# Fitting a minibinder to a Mucorales cullin neddylation protein

The surface this binder covers is a broad stretch of helices, where methionines, leucines and aromatic rings lie alongside acidic side chains and loops. It belongs to the Defective in cullin neddylation protein from Mucorales.

The target sequence: MGYFSKDEWMHGMENLQVDSVEKLRELIPEMERTIMDETQFKNMYIFAFGYAKSAGQKSMIWEVATALWQVLLLDRYPHIKTFIEFLEEAKPVKVINKDQWSSLFDFCRSVPEDLADYDDTSSWPVLFDDYVAWRKEKANGIET

The starting design, a 94-residue helical minibinder: PEEFLFFLAFFFDFDNLDAYKARFDELLEELVEFLRRRRRRRSNSEDDDEDEREIRELARTASYLILMPFLFSNSNSPNFPPDDDDDDRKFRRR

This is the structural model for those sequences.
């Protein structure tokens, strides 16, 4: 609500067409499916990288990526909070590339929060090996 | 009801995805600036609660601003600039 001015609200209402209302009504089931269906949600998550990055760039700066992860994933996967903390504390990278972005979704789905099934011989990006090592150091109380 | 009208206000026109992109970019920059300021402050429990509430509001708004163009790109051609390519193999493990 605070992110749209009164003029934008009034302009939107003035431009409203009957076909647009009907099209919006048809979108409600698709919005619900996107949120609840993991395949559709992953497609939206992948879309978001290209949508948010600057044109002509292959990567996004890590702070933009952490902001988007809070928008899209923070309420879905427990790894996200600690992964963001990892990036903020260790600063292991300056940018997030598309492979790291895509792989993080798969990581959150397949690797338990306690890291029990993490396999460092798998094809995960090196950044995730660094995250897992950082998590294990914090759990052992070696740092902070 | 109110959420449905809120979605309607996001659409000045179904063909005006540039307006949605501009709003999303502004919101994303605001969120990044907010998070940078939060990192520099010493937090306390009152500031943390207010910060979390504000982040949650921003995140909810931003998620709608992504979801709508995503649904249109599924049924129509996307109106945002395409990705350049996927040549980031240098840092691939294995």
């Amino acid at each position: 609500m605070g992110y749209f001015s009164k003029d934008e609200w009034m302009h939107g209402m003035e431009n409203l067409q009957v076909d647009s209302v009907e099209k919006l009504r048809e979108l409600i089931p698709e919005m619900e499916r996107t949120i609840m269906d993991e395949t559709q949600f992953k497609n939206m998550y992948i879309f978001a990288f290209g949508y948010a990055k600057s044109a002509g760039q292959k990567s996004m700066i890590w702070e933009v990526a952490t902001a988007l992860w809070q928008v899209l994933l923070l309420d879905r996967y427990p790894h996200i909070k600690t992964f963001i903390e990892f990036l903020e504390e260790a600063k292991p990278v300056k940018v997030i590339n598309k492979d790291q972005w895509s792989s993080l979704f798969d990581f959150c789905r397949s690797v338990p929060e306690d890291l029990a099934d993490y396999d460092d011989t798998s094809s995960w990006p090196v950044l995730f090996d660094d995250y897992v090592a950082w998590r294990k150091e914090k759990a052992n109380g070696i740092e902070t | 009801p109110e959420e449905f009208l809120f979605f309607l206000a996001f659409f000045f026109d179904f063909d005006n995805l540039d307006a949605y992109k501009a709003r999303f970019d502004e919101l994303l920059e605001e969120l990044v600036e907010f998070l940078r300021r939060r990192r520099r402050r010493r937090s306390n429990s009152e500031d943390d609660d207010e910060d979390e509430r504000e982040i949650r509001e921003l995140a909810r708004t931003a998620s709608y601003l992504i979801l709508m163009p995503f649904l249109f790109s599924n049924s129509n051609s996307p109106n945002f600039p395409p990705d350049d390519d996927d040549d980031d193999r240098k840092f691939r493990r294995r």

Every structure and every change in binding described here is computed by a model, and none is measured. A script picks the mutations, and each mutant is built on and compared with the incumbent, the best design so far.

## p.Phe7Tyr and p.Thr61Leu

Q: What do tyrosine in helix 1 and leucine in helix 3 do?

A: Predicted affinity stays about level, so the incumbent remains. Binder position 7 has no stable partner with either ring. Leu61 gives up the contact Thr61 makes with target Tyr3, but the binder shifts and gains contacts with target Leu24, Arg25 and Ile28, which may compensate.

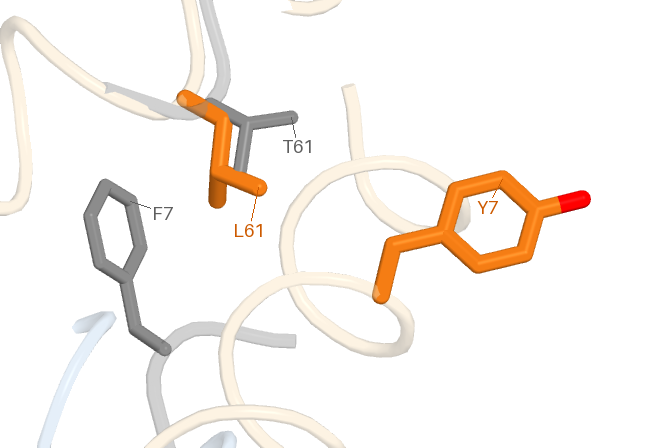
Mutations p.Phe7Tyr and p.Thr61Leu, with the old binder overlaid on the new pose, old side chains gray and new ones orange; target residues, blue elsewhere, are too distant to appear. The close-ups each come from a single predicted structure, whose polar contacts are dashed; the description keeps to bonds found in a majority of the models.

## p.Phe6Ile and p.Leu71Arg

Q: How does isoleucine in helix 1 fare with arginine in helix 3?

A: This mutant scores far below the incumbent, and the model cannot place it reliably. Binder Phe6 has no lasting contact, whereas Leu71 rests against target Leu27, Glu30 and Met31. Putting a charge in that largely greasy patch is the likelier problem.

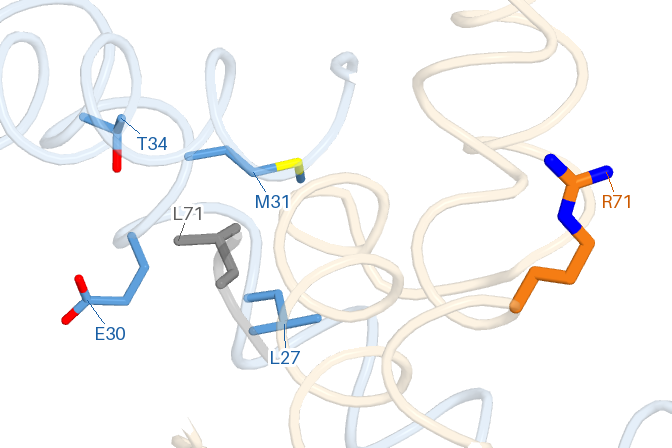
Mutation p.Leu71Arg, overlaid on the earlier pose beside target Leu27, Glu30, Met31 and Thr34.

## p.Phe10Ala and p.Arg23Lys

Q: What if helix 1 loses a ring and helix 2 trades arginine for lysine?

A: The modelled interaction hardly changes, and neither mutation is kept. Binder position 10 has no regular partner before or after. Lys23 drops the arginine's salt bridge to target Glu8, suggesting that the bridge is dispensable or that new packing on target Val21 and Leu24 offsets it.

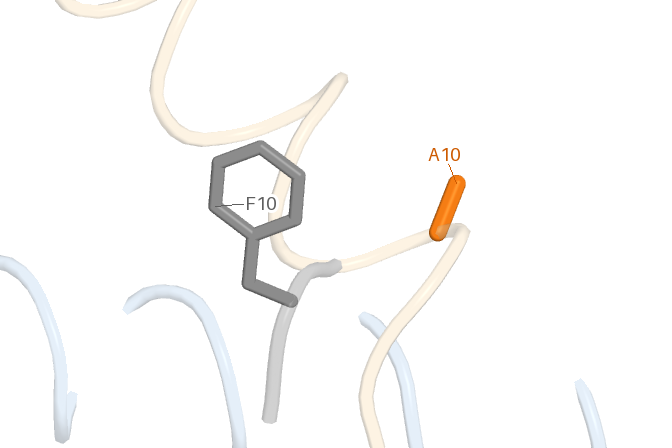
Mutation p.Phe10Ala, with the old binder overlaid on the new pose and no target residue nearby.

## p.Phe24Met and p.Phe70Tyr

Q: What comes of replacing phenylalanines in helices 2 and 3?

A: Predicted affinity is much lower, with no trustworthy pose. In the incumbent, Phe24 lies against target Tyr51, Ala52 and Leu68, and Phe70 against target Thr34, Asn43, Met44 and Phe47. Methionine sacrifices a flat ring, while tyrosine adds a hydroxyl that needs a partner. Either could be responsible.

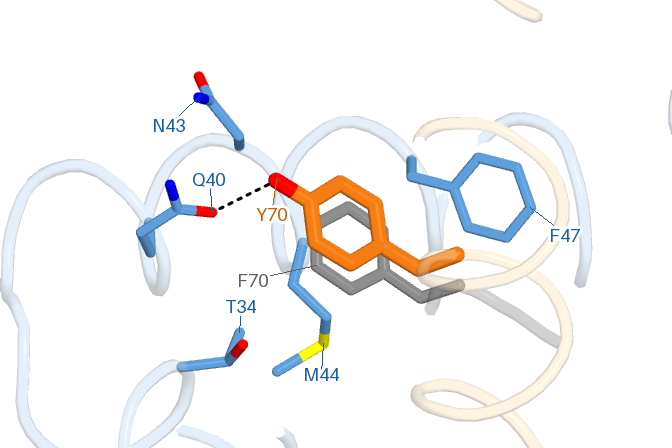
Mutation p.Phe70Tyr among target Thr34, Gln40, Asn43, Met44 and Phe47.

## p.Phe10Ala and p.Arg92Leu

Q: How does the helix 1 alanine do alongside leucine in the binder's tail?

A: The pair scores about even with the incumbent, which stays. Binder Arg92 loses its salt bridge to target Asp99, and the leucine only grazes target Val126. In the shifted pose, new bridges from binder Arg39 and Arg56 to target Glu88 and Asp75, respectively, may cover the loss.

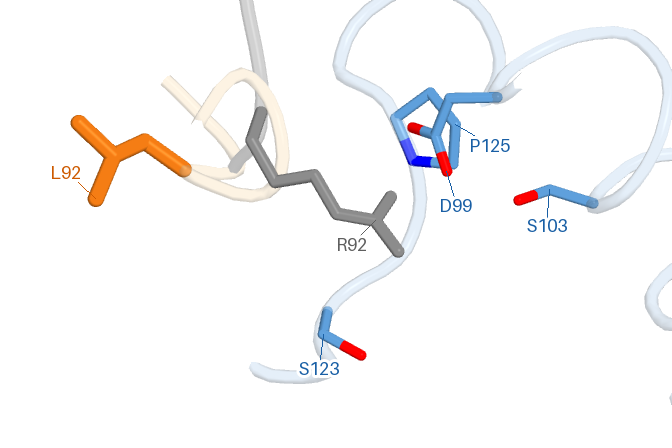
Mutation p.Arg92Leu near target Asp99, Ser103, Ser123 and Pro125.

## p.Ala9Lys and p.Phe24Glu

Q: What happens when helices 1 and 2 each gain a charge?

A: By the model, this mutant is far less likely to bind, and no dependable pose emerges. Binder Ala9 has no persistent contact to lose. Glu24 is the stronger suspect, since a carboxylate is costly to bury against target Tyr51, Ala52 and Leu68.

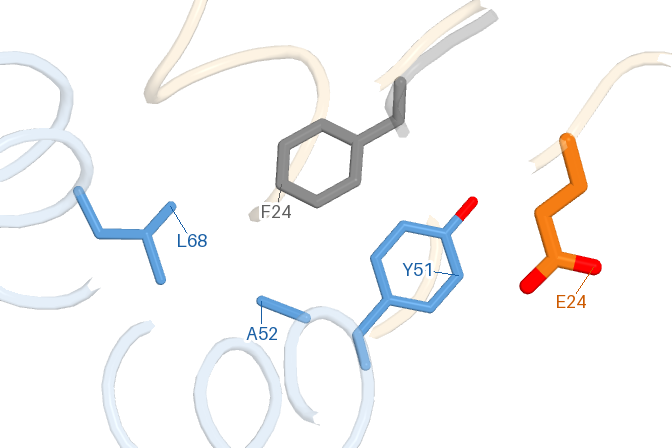
Mutation p.Phe24Glu, overlaid on the earlier pose beside target Tyr51, Ala52 and Leu68.

## p.Phe7Tyr and p.Phe70Ala

Q: What does the helix 1 tyrosine do when paired with alanine in helix 3?

A: The combination is expected to hurt badly, and its placement is uncertain. Since p.Phe7Tyr is tolerated in an earlier pair, suspicion falls on binder Ala70, whose methyl group cannot fill the ring's space against target Met44 and Phe47.

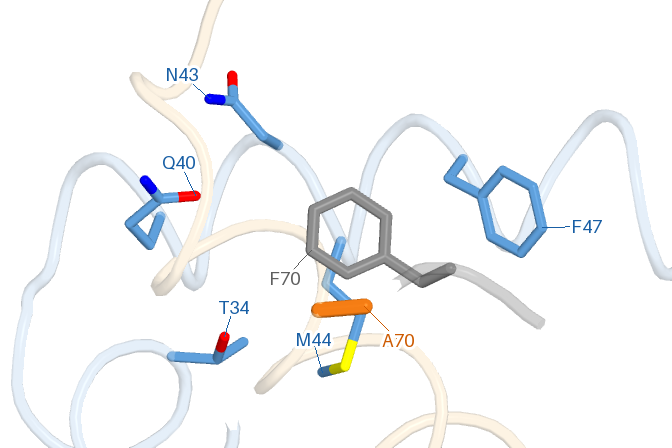
Mutation p.Phe70Ala, overlaid on the earlier pose near target Asn43, Met44 and Phe47.

## p.Phe70Ser and p.Arg94Thr

Q: How do small polar residues fare in helix 3 and at the tail's tip?

A: The modelled interaction gets weaker. Binder Ser70 still touches target Met44 and Phe47 in a shifted pose, but loses target Thr34 and Asn43. Binder position 94 has no stable contact either way, so the missing ring probably matters more.

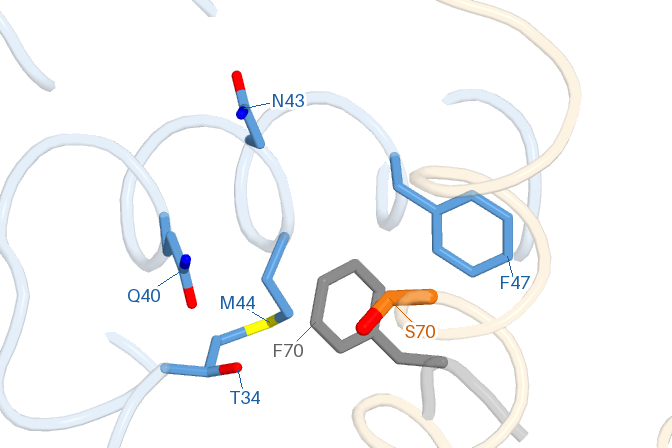
Mutation p.Phe70Ser with target Thr34, Asn43, Met44 and Phe47.

## p.Lys21Arg and p.Ala62Val

Q: What follows from arginine in helix 2 and valine in helix 3?

A: Predicted affinity is higher, and both mutations pass into a new incumbent. Binder Arg21, like the lysine, lies against target Tyr51 and hydrogen-bonds to its backbone, while Val62 inherits the contact with target Val71. The binder shifts, bringing its Phe11 to target Trp9 and its Phe12 to target Val18, though other contacts lapse. Larger side chains may fit more snugly, but neither can take sole credit.

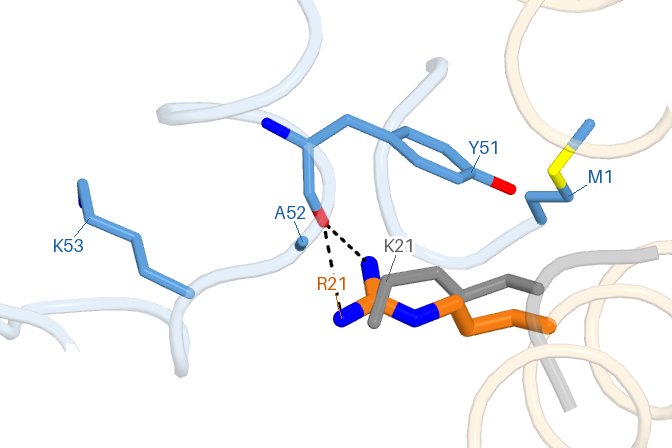
Mutation p.Lys21Arg beside target Met1, Tyr51, Ala52 and Lys53.

## p.Leu28Ile and p.Phe72Tyr

Q: What is the effect of isoleucine in helix 2 and tyrosine in helix 3?

A: The mutant scores far below the new incumbent. Binder Ile28 keeps target Val64 but loses target Leu68. Binder Phe72 nestles among target Phe4, Trp9, Gly12, Met13 and Leu16, whereas Tyr72 holds none of them as the pose moves. Altered branching or a hydroxyl in a greasy pocket could each spoil the fit.

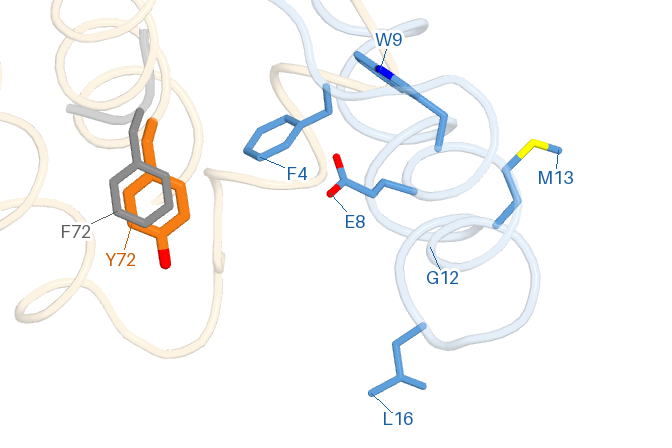
Mutation p.Phe72Tyr with target Phe4, Trp9, Met13 and Leu16.

## p.Asp18Val and p.Ala59Gly

Q: What if helix 2 loses an acid and helix 3 a methyl group?

A: Predicted binding is essentially unchanged, as is the incumbent. Binder Val18 cannot make the aspartate's hydrogen bond to the backbone of target Gly2, and Gly59 only brushes target Val71, where alanine sits closely. Neither contact appears essential.

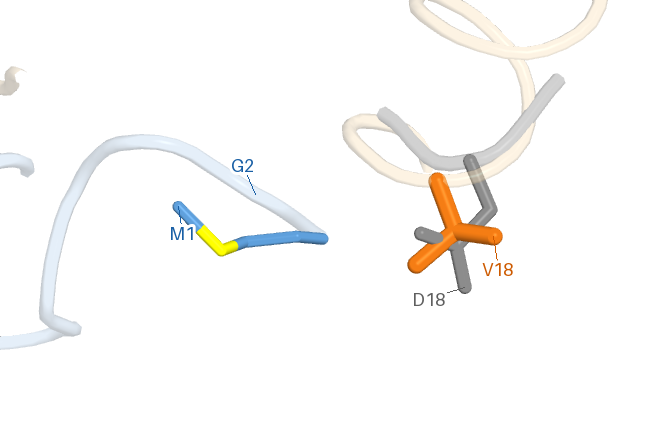
Mutation p.Asp18Val near target Met1 and Gly2.

## p.Phe70His and p.Ser75Gln

Q: How do histidine and glutamine fare together in helix 3?

A: The modelled interaction becomes much weaker. Binder His70 retains the phenylalanine's partners, target Asn43, Met44 and Phe47, so those contacts do not explain the drop, though a more polar ring may suit them poorly. Binder position 75 also trades a backbone hydrogen bond with target Asn15 for packing on target Leu16, and some contacts with target Trp9 disappear.

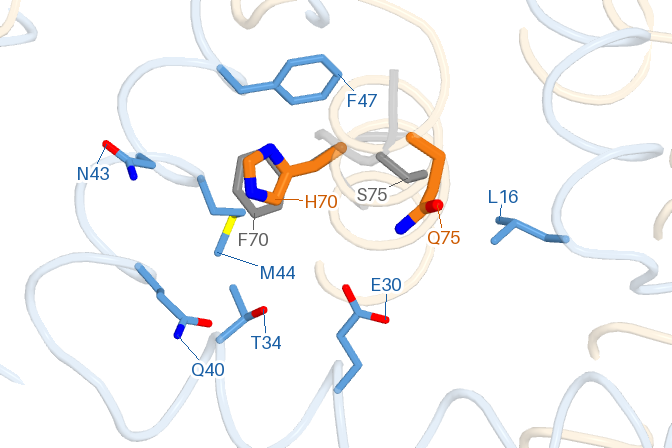
Mutations p.Phe70His and p.Ser75Gln with target Leu16, Asn43, Met44 and Phe47.

## p.Ala59Lys and p.Pro69Arg

Q: What do two positive charges in helix 3 do?

A: They are expected to help, and this mutant becomes the incumbent. Binder Lys59 keeps target Val71 and also reaches target Gln70. Binder Arg69 holds the proline's contacts with target Phe47 and Tyr51 but loses target Phe4, and the pose shifts. Long side chains can pack with their stems while leaving their charges exposed, and removing proline may steady the helix. The two contributions cannot be separated.

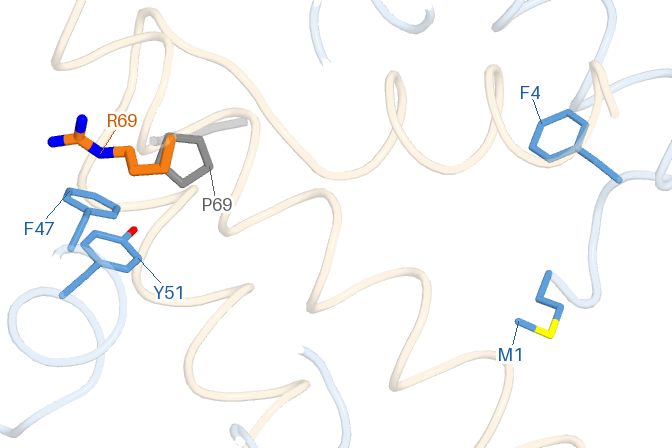
Mutation p.Pro69Arg beside target Met1, Phe4, Phe47 and Tyr51.

## p.Phe70Trp and p.Asn79Gly

Q: What about a larger ring in helix 3 and glycine in the following loop?

A: The mutant roughly ties with the incumbent and is not kept. Binder Trp70 retains target Asn43, Met44 and Phe47 and adds target Thr34 and Gln40, while position 79 has no regular partner either way. There seems to be room for tryptophan, without an evident reward.

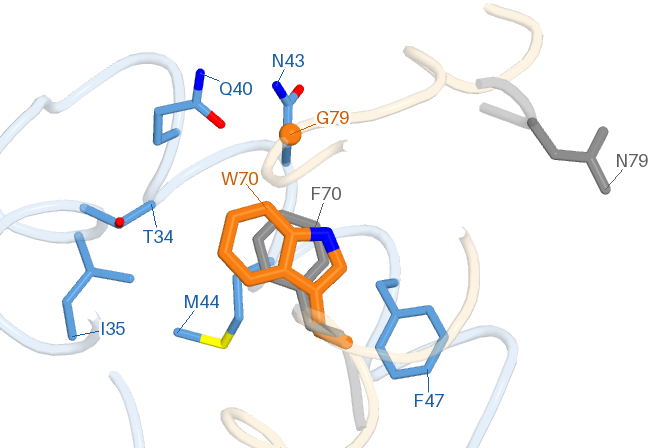
Mutations p.Phe70Trp and p.Asn79Gly with target Thr34, Gln40, Met44 and Phe47.

## p.Leu5Phe and p.Phe24Tyr

Q: How does the design respond to a ring in helix 1 and a hydroxyl in helix 2?

A: Predicted affinity falls sharply. Binder Phe5 meets target Arg25 and Ile28 as leucine does, while Tyr24 keeps target Tyr51 but loses target Ala52. The pose moves, breaking binder Arg21's hydrogen bond to the backbone of target Lys53. The hydroxyl may fit badly, although added bulk at position 5 could contribute.

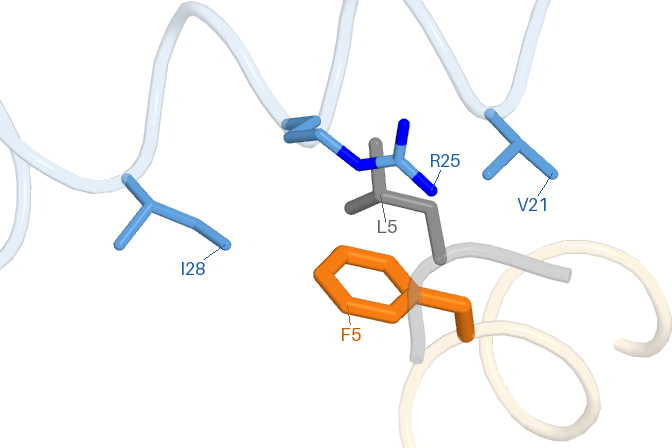
Mutation p.Leu5Phe near target Val21, Arg25 and Ile28, with the old binder overlaid on the new pose.

## p.Arg39Ala and p.Phe70Trp

Q: What happens when alanine in helix 2 accompanies the helix 3 tryptophan?

A: The model finds binding about as likely as before, and the incumbent stands. Binder Ala39 forfeits salt bridges to target Glu63 and Glu88, while Trp70 again adds target Thr34 and Gln40. Since the other tryptophan mutant is also neutral, these bridges probably contribute little.

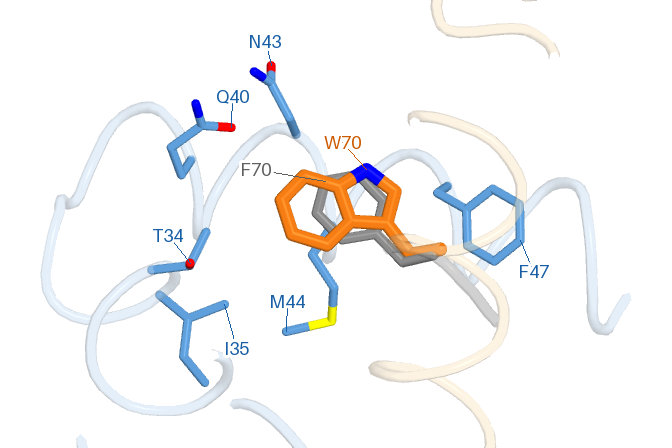
Mutation p.Phe70Trp among target Thr34, Gln40, Asn43, Met44 and Phe47.

## The resulting design

The best design carries p.Lys21Arg, p.Ala59Lys, p.Ala62Val and p.Pro69Arg. Its predicted affinity is far higher than the starting design's, and its interface is modelled with confidence.

Its sequence: PEEFLFFLAFFFDFDNLDAYRARFDELLEELVEFLRRRRRRRSNSEDDDEDEREIRELKRTVSYLILMRFLFSNSNSPNFPPDDDDDDRKFRRR

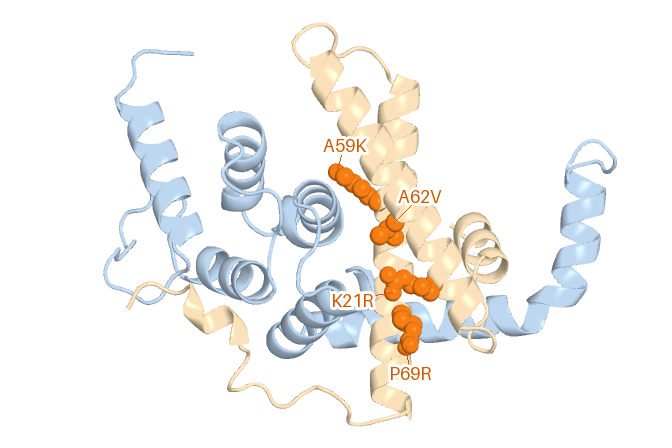
The whole final complex, with the target pale blue, the binder pale orange and side chains that differ from the start as orange spheres.

## What this target wants from a binder

The predictions favor a hydrophobic core on binder helices 2 and 3. Position 70 suits a large, mostly nonpolar ring, phenylalanine or tryptophan, against target Met44 and Phe47. Phenylalanine is the preferred residue among those tried at binder position 24, against target Tyr51 and Ala52. Binder Leu28, Leu71 and Phe72 also look worth preserving, although paired mutations make each assignment an inference.

Around that core, the model favors binder Arg21 at target Tyr51 together with Val62 at target Val71, and the long side chains of binder Lys59 and Arg69 as a pair. Salt bridges from binder positions 23, 39 and 92 appear more negotiable.

The changes to avoid, by these predictions, are shrinking binder position 70 or giving it histidine, and putting charges at 24 or 71. Even tyrosine deserves caution: every mutant carrying it at binder position 24, 70 or 72 scores far below its incumbent.